# A nanobody against a bacterial DUF6917 domain-containing protein

The surface our nanobody covers is made of short strands, loops and a small helix, with hydrophobic side chains lying among charged ones. It belongs to a bacterial DUF6917 domain-containing protein. Every structure here is computed, and each change in binding is a model's assessment of the interface rather than a measurement.

The target: MHGESVVKYATHGTLVKVLTHRRDDRGMRLEDFASRCVRRGEIHELVTTDQRETAAGTRVDRVGFLGFAEMGCGGVLDRGDQVWIDGRPVGTVLGFDSCHFPNHYNILISVPEPVTGRDLALAPRADVRFVPAAAEPDGTTEMPEEEVEELR

The starting nanobody: EVQLVESGGGLVQAGGFLRLSCELRGSTFSKYTMAWFRQAPGKEREFVAGMSSRGYAWEFVKGRFTISRDNAKSTVYLQMSSLKPEDTAIYFCARYRGFIIIPSPEYYAYWGRGTQVTVSS

Folding the sequences together gives this model.
Amino acid sequence: MHGESVVKYATHGTLVKVLTHRRDDRGMRLEDFASRCVRRGEIHELVTTDQRETAAGTRVDRVGFLGFAEMGCGGVLDRGDQVWIDGRPVGTVLGFDSCHFPNHYNILISVPEPVTGRDLALAPRADVRFVPAAAEPDGTTEMPEEEVEELR
Amino acid sequence: EVQLVESGGGLVQAGGFLRLSCELRGSTFSKYTMAWFRQAPGKEREFVAGMSSRGYAWEFVKGRFTISRDNAKSTVYLQMSSLKPEDTAIYFCARYRGFIIIPSPEYYAYWGRGTQVTVSS
């Protein structure tokens, strides 16, 4: 392994609050760590973005807010983890923003374009999963490279 | 030119069945989420069902409507059963530029002209 292992179990949680707004100039900053430990019962914010740069301190401005998820187990979230909600793929973990620490982290999710919890018709208690990039038999869902070329 | 062509609509009695088809012409089909929306008179366009490029389906009319796709024919289908008068609407096919199933219609750039489904009581 390249100095950081992806051999881990999937982390799961449930949505406790749905968010419905977008920002084009949010000013989040990508933390320089590619991983975050989480404990069962922690509540963190899920945020989507179409920005893909992973350099530390990268400014993330175009965002859609999905909601807050309560962790159902302890685990390690890594950049590149697949994000699934209610059994459907949403995107991959880009990284973390801690502007609201110690209250919670923003978990940044790379998607084709910013989407909100309303856009995805999410409801409280939606199942949230963070699946390792080298996923087990249920497959790996990653954003295809060709979709980037066809985006408006 | 990207075109979405729906077919299979019509008049049917309550409890009946219809199968809608939507063929994508002029672009790659297999990499994109395909979705069905419907619009009844005086109402907003609403999501009916979607299928990701990876074969994951999300169907809002539980137990009655099933979405499927045939990548070789660049076609997505909506199998409608146990039809009710409230299913009366124009049904639209749409393509999303990615793999996410998004129920919100504003994310879809490509739309068919629609096919009318009328369910008599």

Numbering runs sequentially along each chain, with no antibody scheme. Swaps are always in the binder, and the residues they touch are the target's. Each design is built from the best so far, the parent, and compared with it.

1. We begin with K31R + I101F. Lys31 in CDR1 grazes Glu146 and Glu147, and Ile101 in CDR3 grazes Arg88 and Leu120. Predicted affinity decreases sharply, and no reliable pose emerges. Such faint contacts do little to explain the loss.

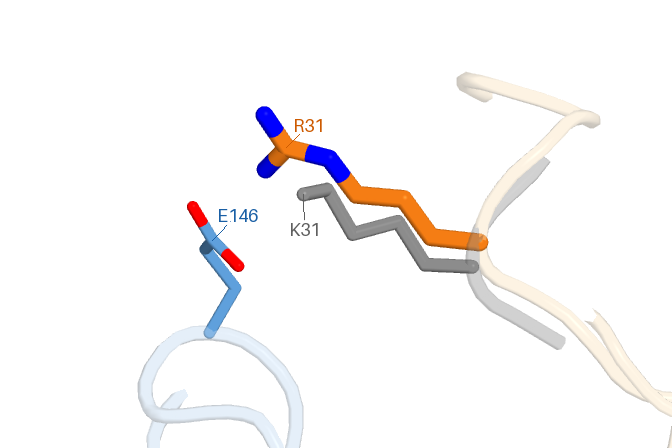
K31R overlaid on the parent's pose near target Glu146, with the old side chain gray, the new one orange and target residues blue. In every panel, a dashed line is a polar contact in that particular model; some don't hold up in repeat predictions, and the text doesn't count them.

2. Next is T28F + I100V. Thr28 in CDR1 brushes Glu150, while Ile100 in CDR3 rests against Val90, Val111 and Pro112. The modelled interaction gets much weaker, with no settled pose. Valine may underfill that hydrophobic patch, though the other swap could be responsible.

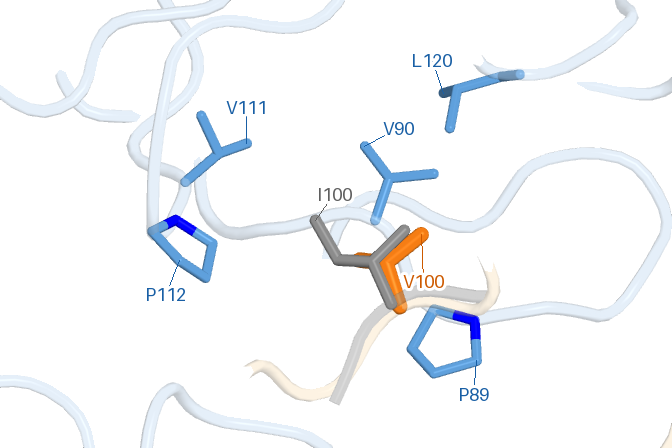
I100V overlaid on the parent's pose, by target Val90, Val111 and Pro112.

3. Now take W58Y + G98T + I100G. Trp58 in CDR2 lies against Arg88 and Leu120, Gly98 in CDR3 skims Pro112, and Ile100 occupies its hydrophobic patch. Predicted affinity decreases steeply, and the placement is uncertain. Losing the whole isoleucine side chain is one plausible cause.

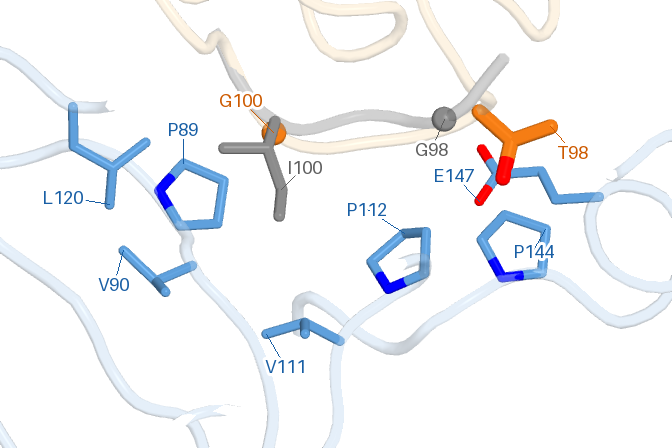
I100G + G98T overlaid on the parent's pose, by target Val90, Val111 and Pro112.

4. F99D + A109Y changes two CDR3 positions. Phe99 touches Pro89, Val90, Pro112, Thr141, Met143 and Pro144; Ala109 has no lasting contact. The modelled interaction becomes far weaker and the pose unreliable. Aspartate probably suits these largely nonpolar neighbours poorly, since burying a charge is costly.

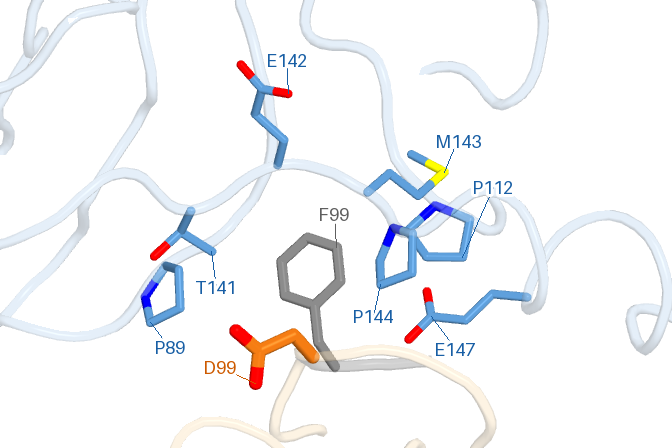
F99D overlaid on the parent's pose, by target Pro89, Pro112 and Met143.

5. Consider R54F + P103I. Arg54 in CDR2 grazes Thr140, Thr141 and Glu142, and Pro103 in CDR3 sits against Leu120 and Ala121. Predicted affinity increases greatly, making this the parent. Phe54 meets Pro144, while Ile103 lies against Asp119 and Ala121 and forms a backbone-to-backbone hydrogen bond with Asp119. Unlike proline, isoleucine has an amide hydrogen to donate, which may explain that bond, though either swap could drive the gain. The binder's Ser104 also gains a hydrogen bond to Asp119, and its Lys31 a salt bridge to Glu147.

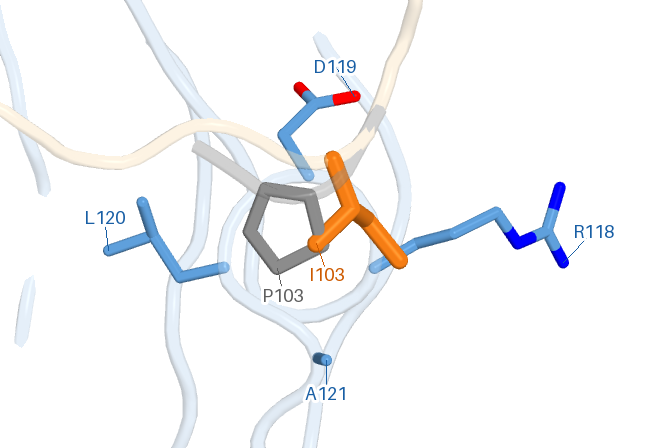
P103I beside target Asp119, Leu120 and Ala121.

6. We turn to Y56R + I101E. Tyr56 in CDR2 leans on Trp84 and Pro89; Ile101 only brushes Arg88, Asp119 and Leu120. The modelled interaction gets much weaker, leaving no trustworthy pose. Lost ring packing could contribute, as could glutamate near the target's Asp119.

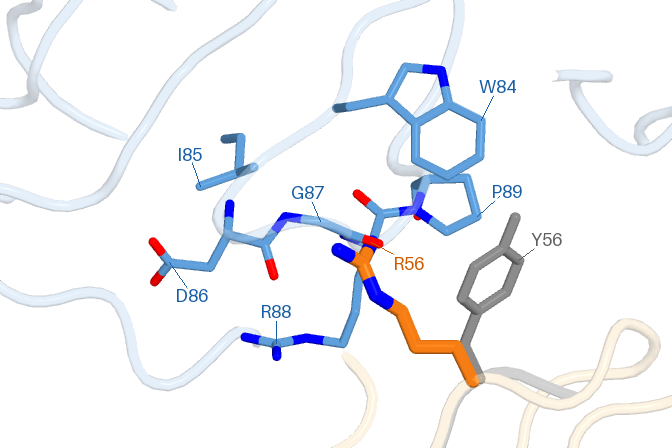
Y56R overlaid on the parent's pose, by target Trp84, Arg88 and Pro89.

7. Here we have W58Y + G98S + F99Y. Trp58 touches Arg88, Leu120 and Ala121, Gly98 has no stable partner, and Phe99 touches Pro89, Val90, Met143 and Pro144. Predicted affinity increases, and this becomes the parent. Tyr58 keeps Arg88 and Ala121, and Ser98 reaches Pro112. Tyr99 retains the ring's contacts, adds Pro112 and hydrogen-bonds to the backbone of Val90, so its hydroxyl may help anchor the loop, though the three swaps share the result. Elsewhere, the binder's Arg97 gains packing against Glu113, while its Ile100 leaves Val90.

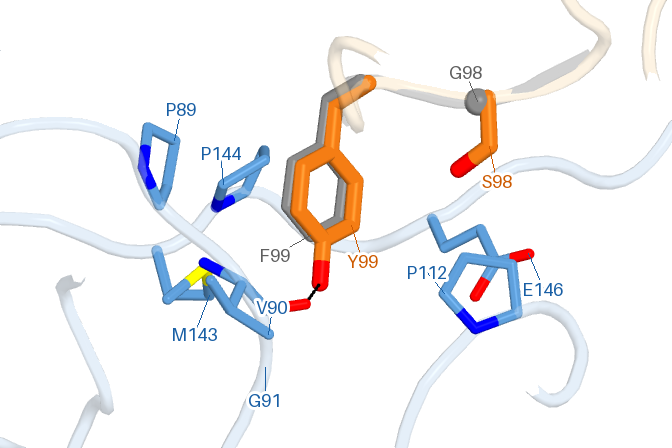
F99Y + G98S among target Pro89, Val90, Pro112 and Met143.

8. In R95H + Y99R, both swaps lie in CDR3. Arg95 makes a salt bridge with Glu149, and Tyr99 has the contacts we just saw. Predicted affinity decreases heavily, without a dependable pose. Histidine is shorter and mostly neutral, so it probably loses the bridge, while arginine brings charge to a nonpolar site.

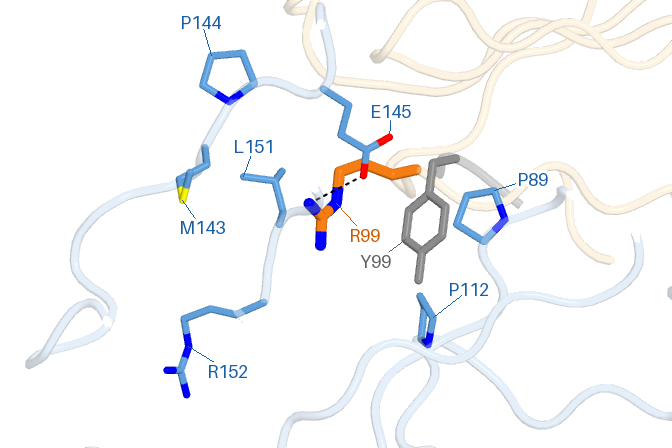
Y99R near target Pro89, Pro112 and Met143.

9. Next comes Y56T + I103Y + Y110N. Tyr56 rests on Trp84 and Pro89, Ile103 on Asp119 and Ala121, and Tyr110 in CDR3 grazes Glu149 and Arg152. The modelled interaction is far weaker and the placement doubtful. Tyrosine at 103 could still make the backbone bond, so its bulk, or the ring lost at 56, may matter instead.

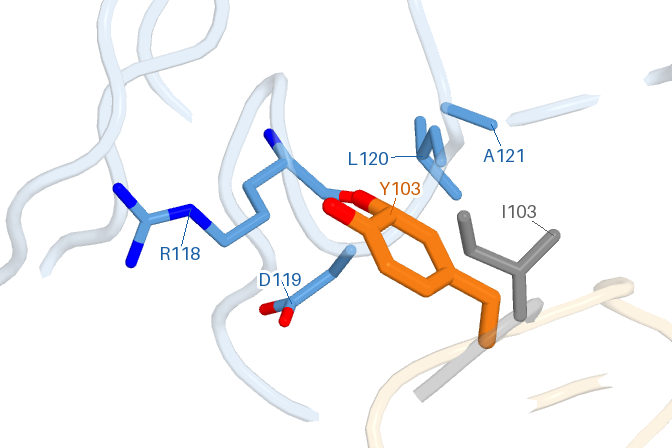
I103Y beside target Asp119, Leu120 and Ala121.

10. Take Y58W + Y107D. Tyr58 touches Arg88 and Ala121. Tyr107 in CDR3 lies against Glu113, Val115 and Asp119, and hydrogen-bonds to Arg22, Asp119 and the backbone of Pro114. Predicted affinity decreases sharply; the pose is unresolved. Earlier parents tolerated Trp58, so suspicion falls on placing aspartate between two target acids.

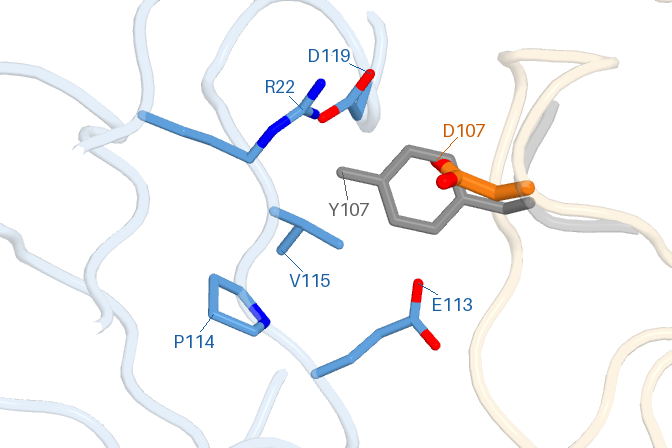
Y107D overlaid on the parent's pose, by target Arg22, Glu113 and Asp119.

11. Now Y58E + I100M + I102N. Tyr58 meets Arg88 and Ala121, Ile100 meets Val111 and Pro112, and Ile102 in CDR3 meets Val115 and Asp119. The modelled interaction gets much weaker, with no convincing pose. Flexible methionine and polar asparagine may fit less snugly than the branched isoleucines, but we cannot separate the swaps.

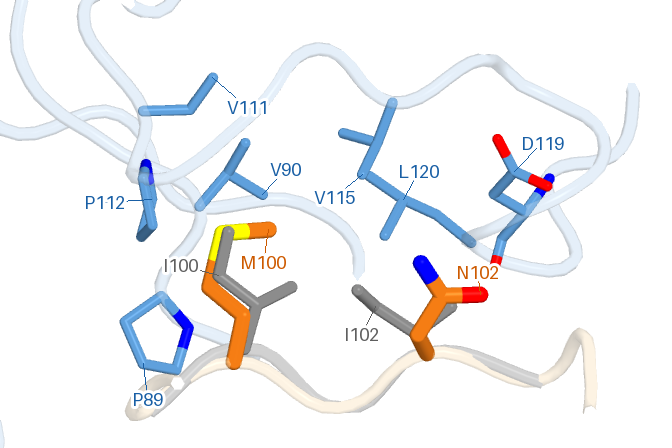
I100M + I102N overlaid on the parent's pose, by target Val111, Pro112 and Val115.

12. Y107I + Y110D replaces Tyr107, with its hydrogen-bond network, and Tyr110, which skims Glu149 and Arg152. We see a large decrease in predicted affinity. Ile107 touches only Asp119, and Asp110 finds no steady partner. The binder's Ile103 picks up Leu120, but its Arg97 loses packing against Glu113. The vanished hydrogen bonds at 107 are a likely cause.

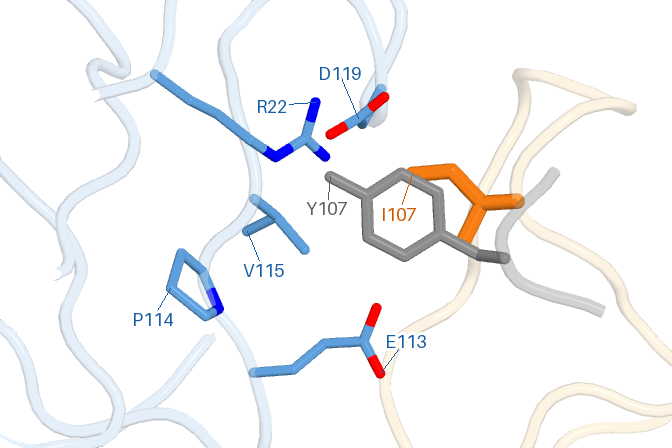
Y107I among target Arg22, Glu113, Val115 and Asp119.

13. Consider R97G + I100G + Y107D. Arg97 in CDR3 touches Val148 and forms a salt bridge with Glu113, Ile100 covers Val111 and Pro112, and Tyr107 holds its network. The modelled interaction gets far weaker, and no firm pose results. Charge pairing, packing and hydrogen bonding are presumably all sacrificed together.

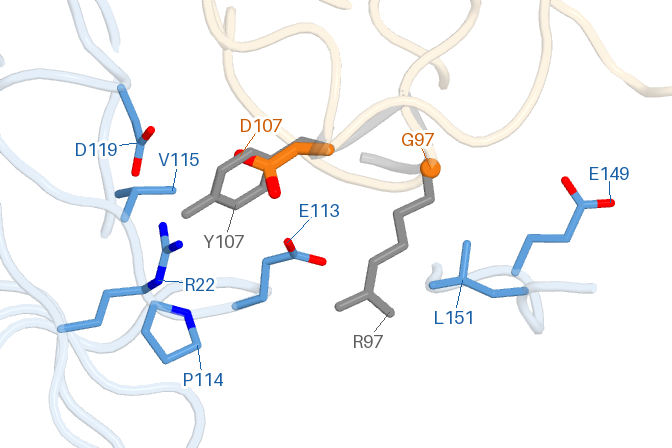
Y107D + R97G overlaid on the parent's pose, by target Arg22, Glu113 and Asp119.

14. Then S98N + Y99F + I103P. Ser98 touches Pro112, while Tyr99 and Ile103 hydrogen-bond to the backbones of Val90 and Asp119, respectively. Predicted affinity decreases greatly. Asn98 keeps Pro112, Phe99 loses Met143 and Pro144, and Pro103 returns to Leu120 and Ala121. Both hydrogen bonds disappear, which suggests they matter. So do the binder's Lys31 salt bridge, Ser104 hydrogen bond and Arg97 packing against Glu113.

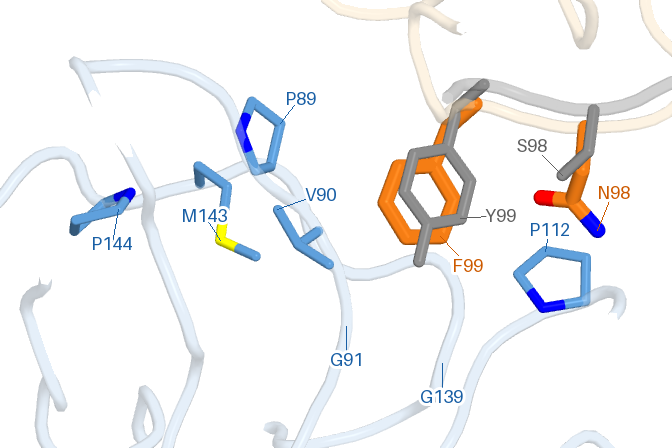
Y99F + S98N near target Val90, Pro112 and Met143.

15. We move to Y96Q + Y99F + I103R. Tyr96 in CDR3 lies against Glu113, Tyr99 bonds to Val90, and Ile103 adjoins Asp119 and Ala121. The modelled interaction becomes much weaker, with an uncertain pose. Earlier parents carried Phe99, so the lost ring at 96 or the long, charged arginine may contribute.

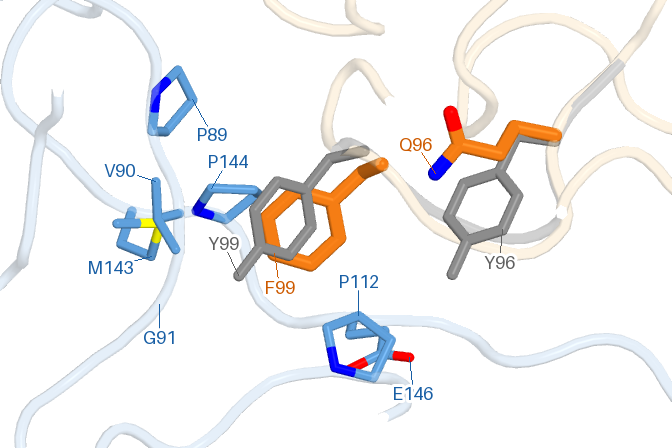
Y99F + Y96Q overlaid on the parent's pose, by target Pro89, Val90 and Pro112.

16. Take S27K + Y107V. Ser27 in CDR1 brushes Glu149, and Tyr107 bonds to Arg22, Pro114 and Asp119. Predicted affinity decreases steeply, and no credible pose appears. Like isoleucine, valine lacks tyrosine's reach and hydroxyl, which probably matters more than the peripheral lysine.

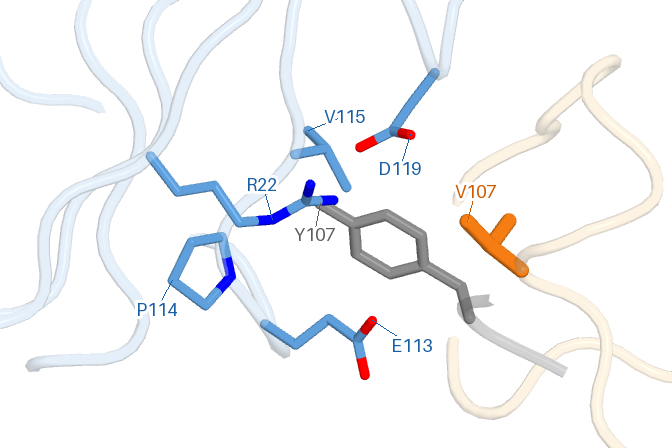
Y107V among target Arg22, Pro114, Val115 and Asp119.

17. Y56E + Y58E changes two CDR2 rings, Tyr56 against Trp84 and Pro89, and Tyr58 against Arg88 and Ala121. The modelled interaction gets weaker. Glu56 now touches Arg88 and Glu58 forms a salt bridge with it, while the binder's Arg97 loses packing against Glu113. The new charge pair apparently cannot repay the lost aromatic contacts.

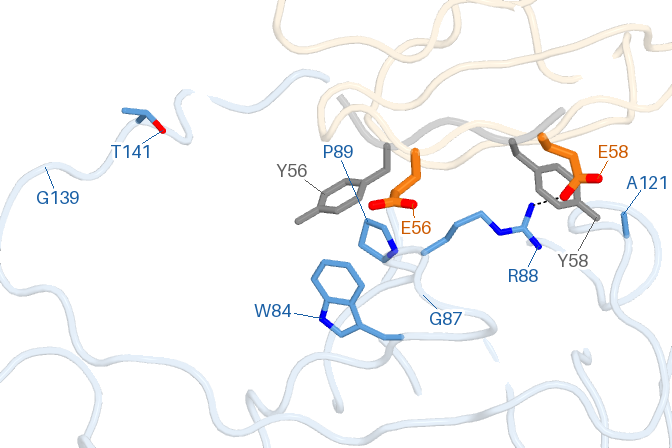
Y56E + Y58E near target Trp84, Arg88, Pro89 and Ala121.

The best overall is design 7, which carries R54F + W58Y + G98S + F99Y + P103I. Its interface is confidently modelled, and its predicted affinity is far above that of the start.

Its sequence: EVQLVESGGGLVQAGGFLRLSCELRGSTFSKYTMAWFRQAPGKEREFVAGMSSFGYAYEFVKGRFTISRDNAKSTVYLQMSSLKPEDTAIYFCARYRSYIIIISPEYYAYWGRGTQVTVSS

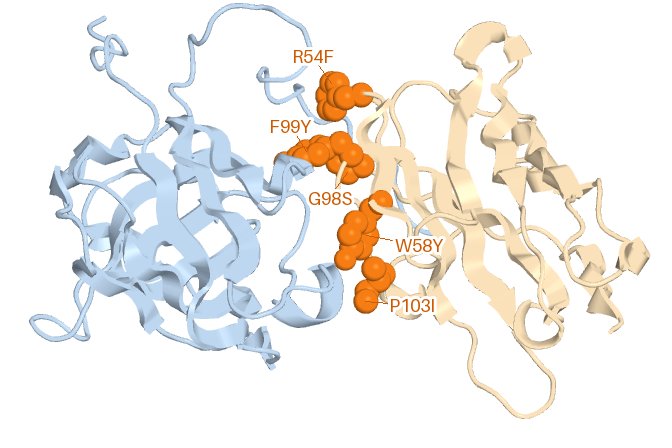
The final complex, with the target pale blue, the binder pale orange and side chains changed from the start as orange spheres.

So what does this target want? No swap was tested alone, so these preferences are inferred. The predictions favor a CDR3 that combines nonpolar packing with well-placed hydrogen bonds. That means binder Tyr99 bonding to the target's Val90 backbone, and binder Tyr107 linking the target's Arg22, Pro114 and Asp119. They favor isoleucines at binder positions 100, 102 and 103, the last pairing its backbone with the target's Asp119, and a small serine at 98.

Around that core, they favor aromatic rings at binder positions 54, 56, 58 and 96, and positive charges at 31, 95 and 97, facing the target's Glu147, Glu149 and Glu113. They disfavor charge at 99, shortening Ile100, proline at 103, replacing Tyr107, and trading the CDR2 tyrosines for acids, even when a salt bridge results.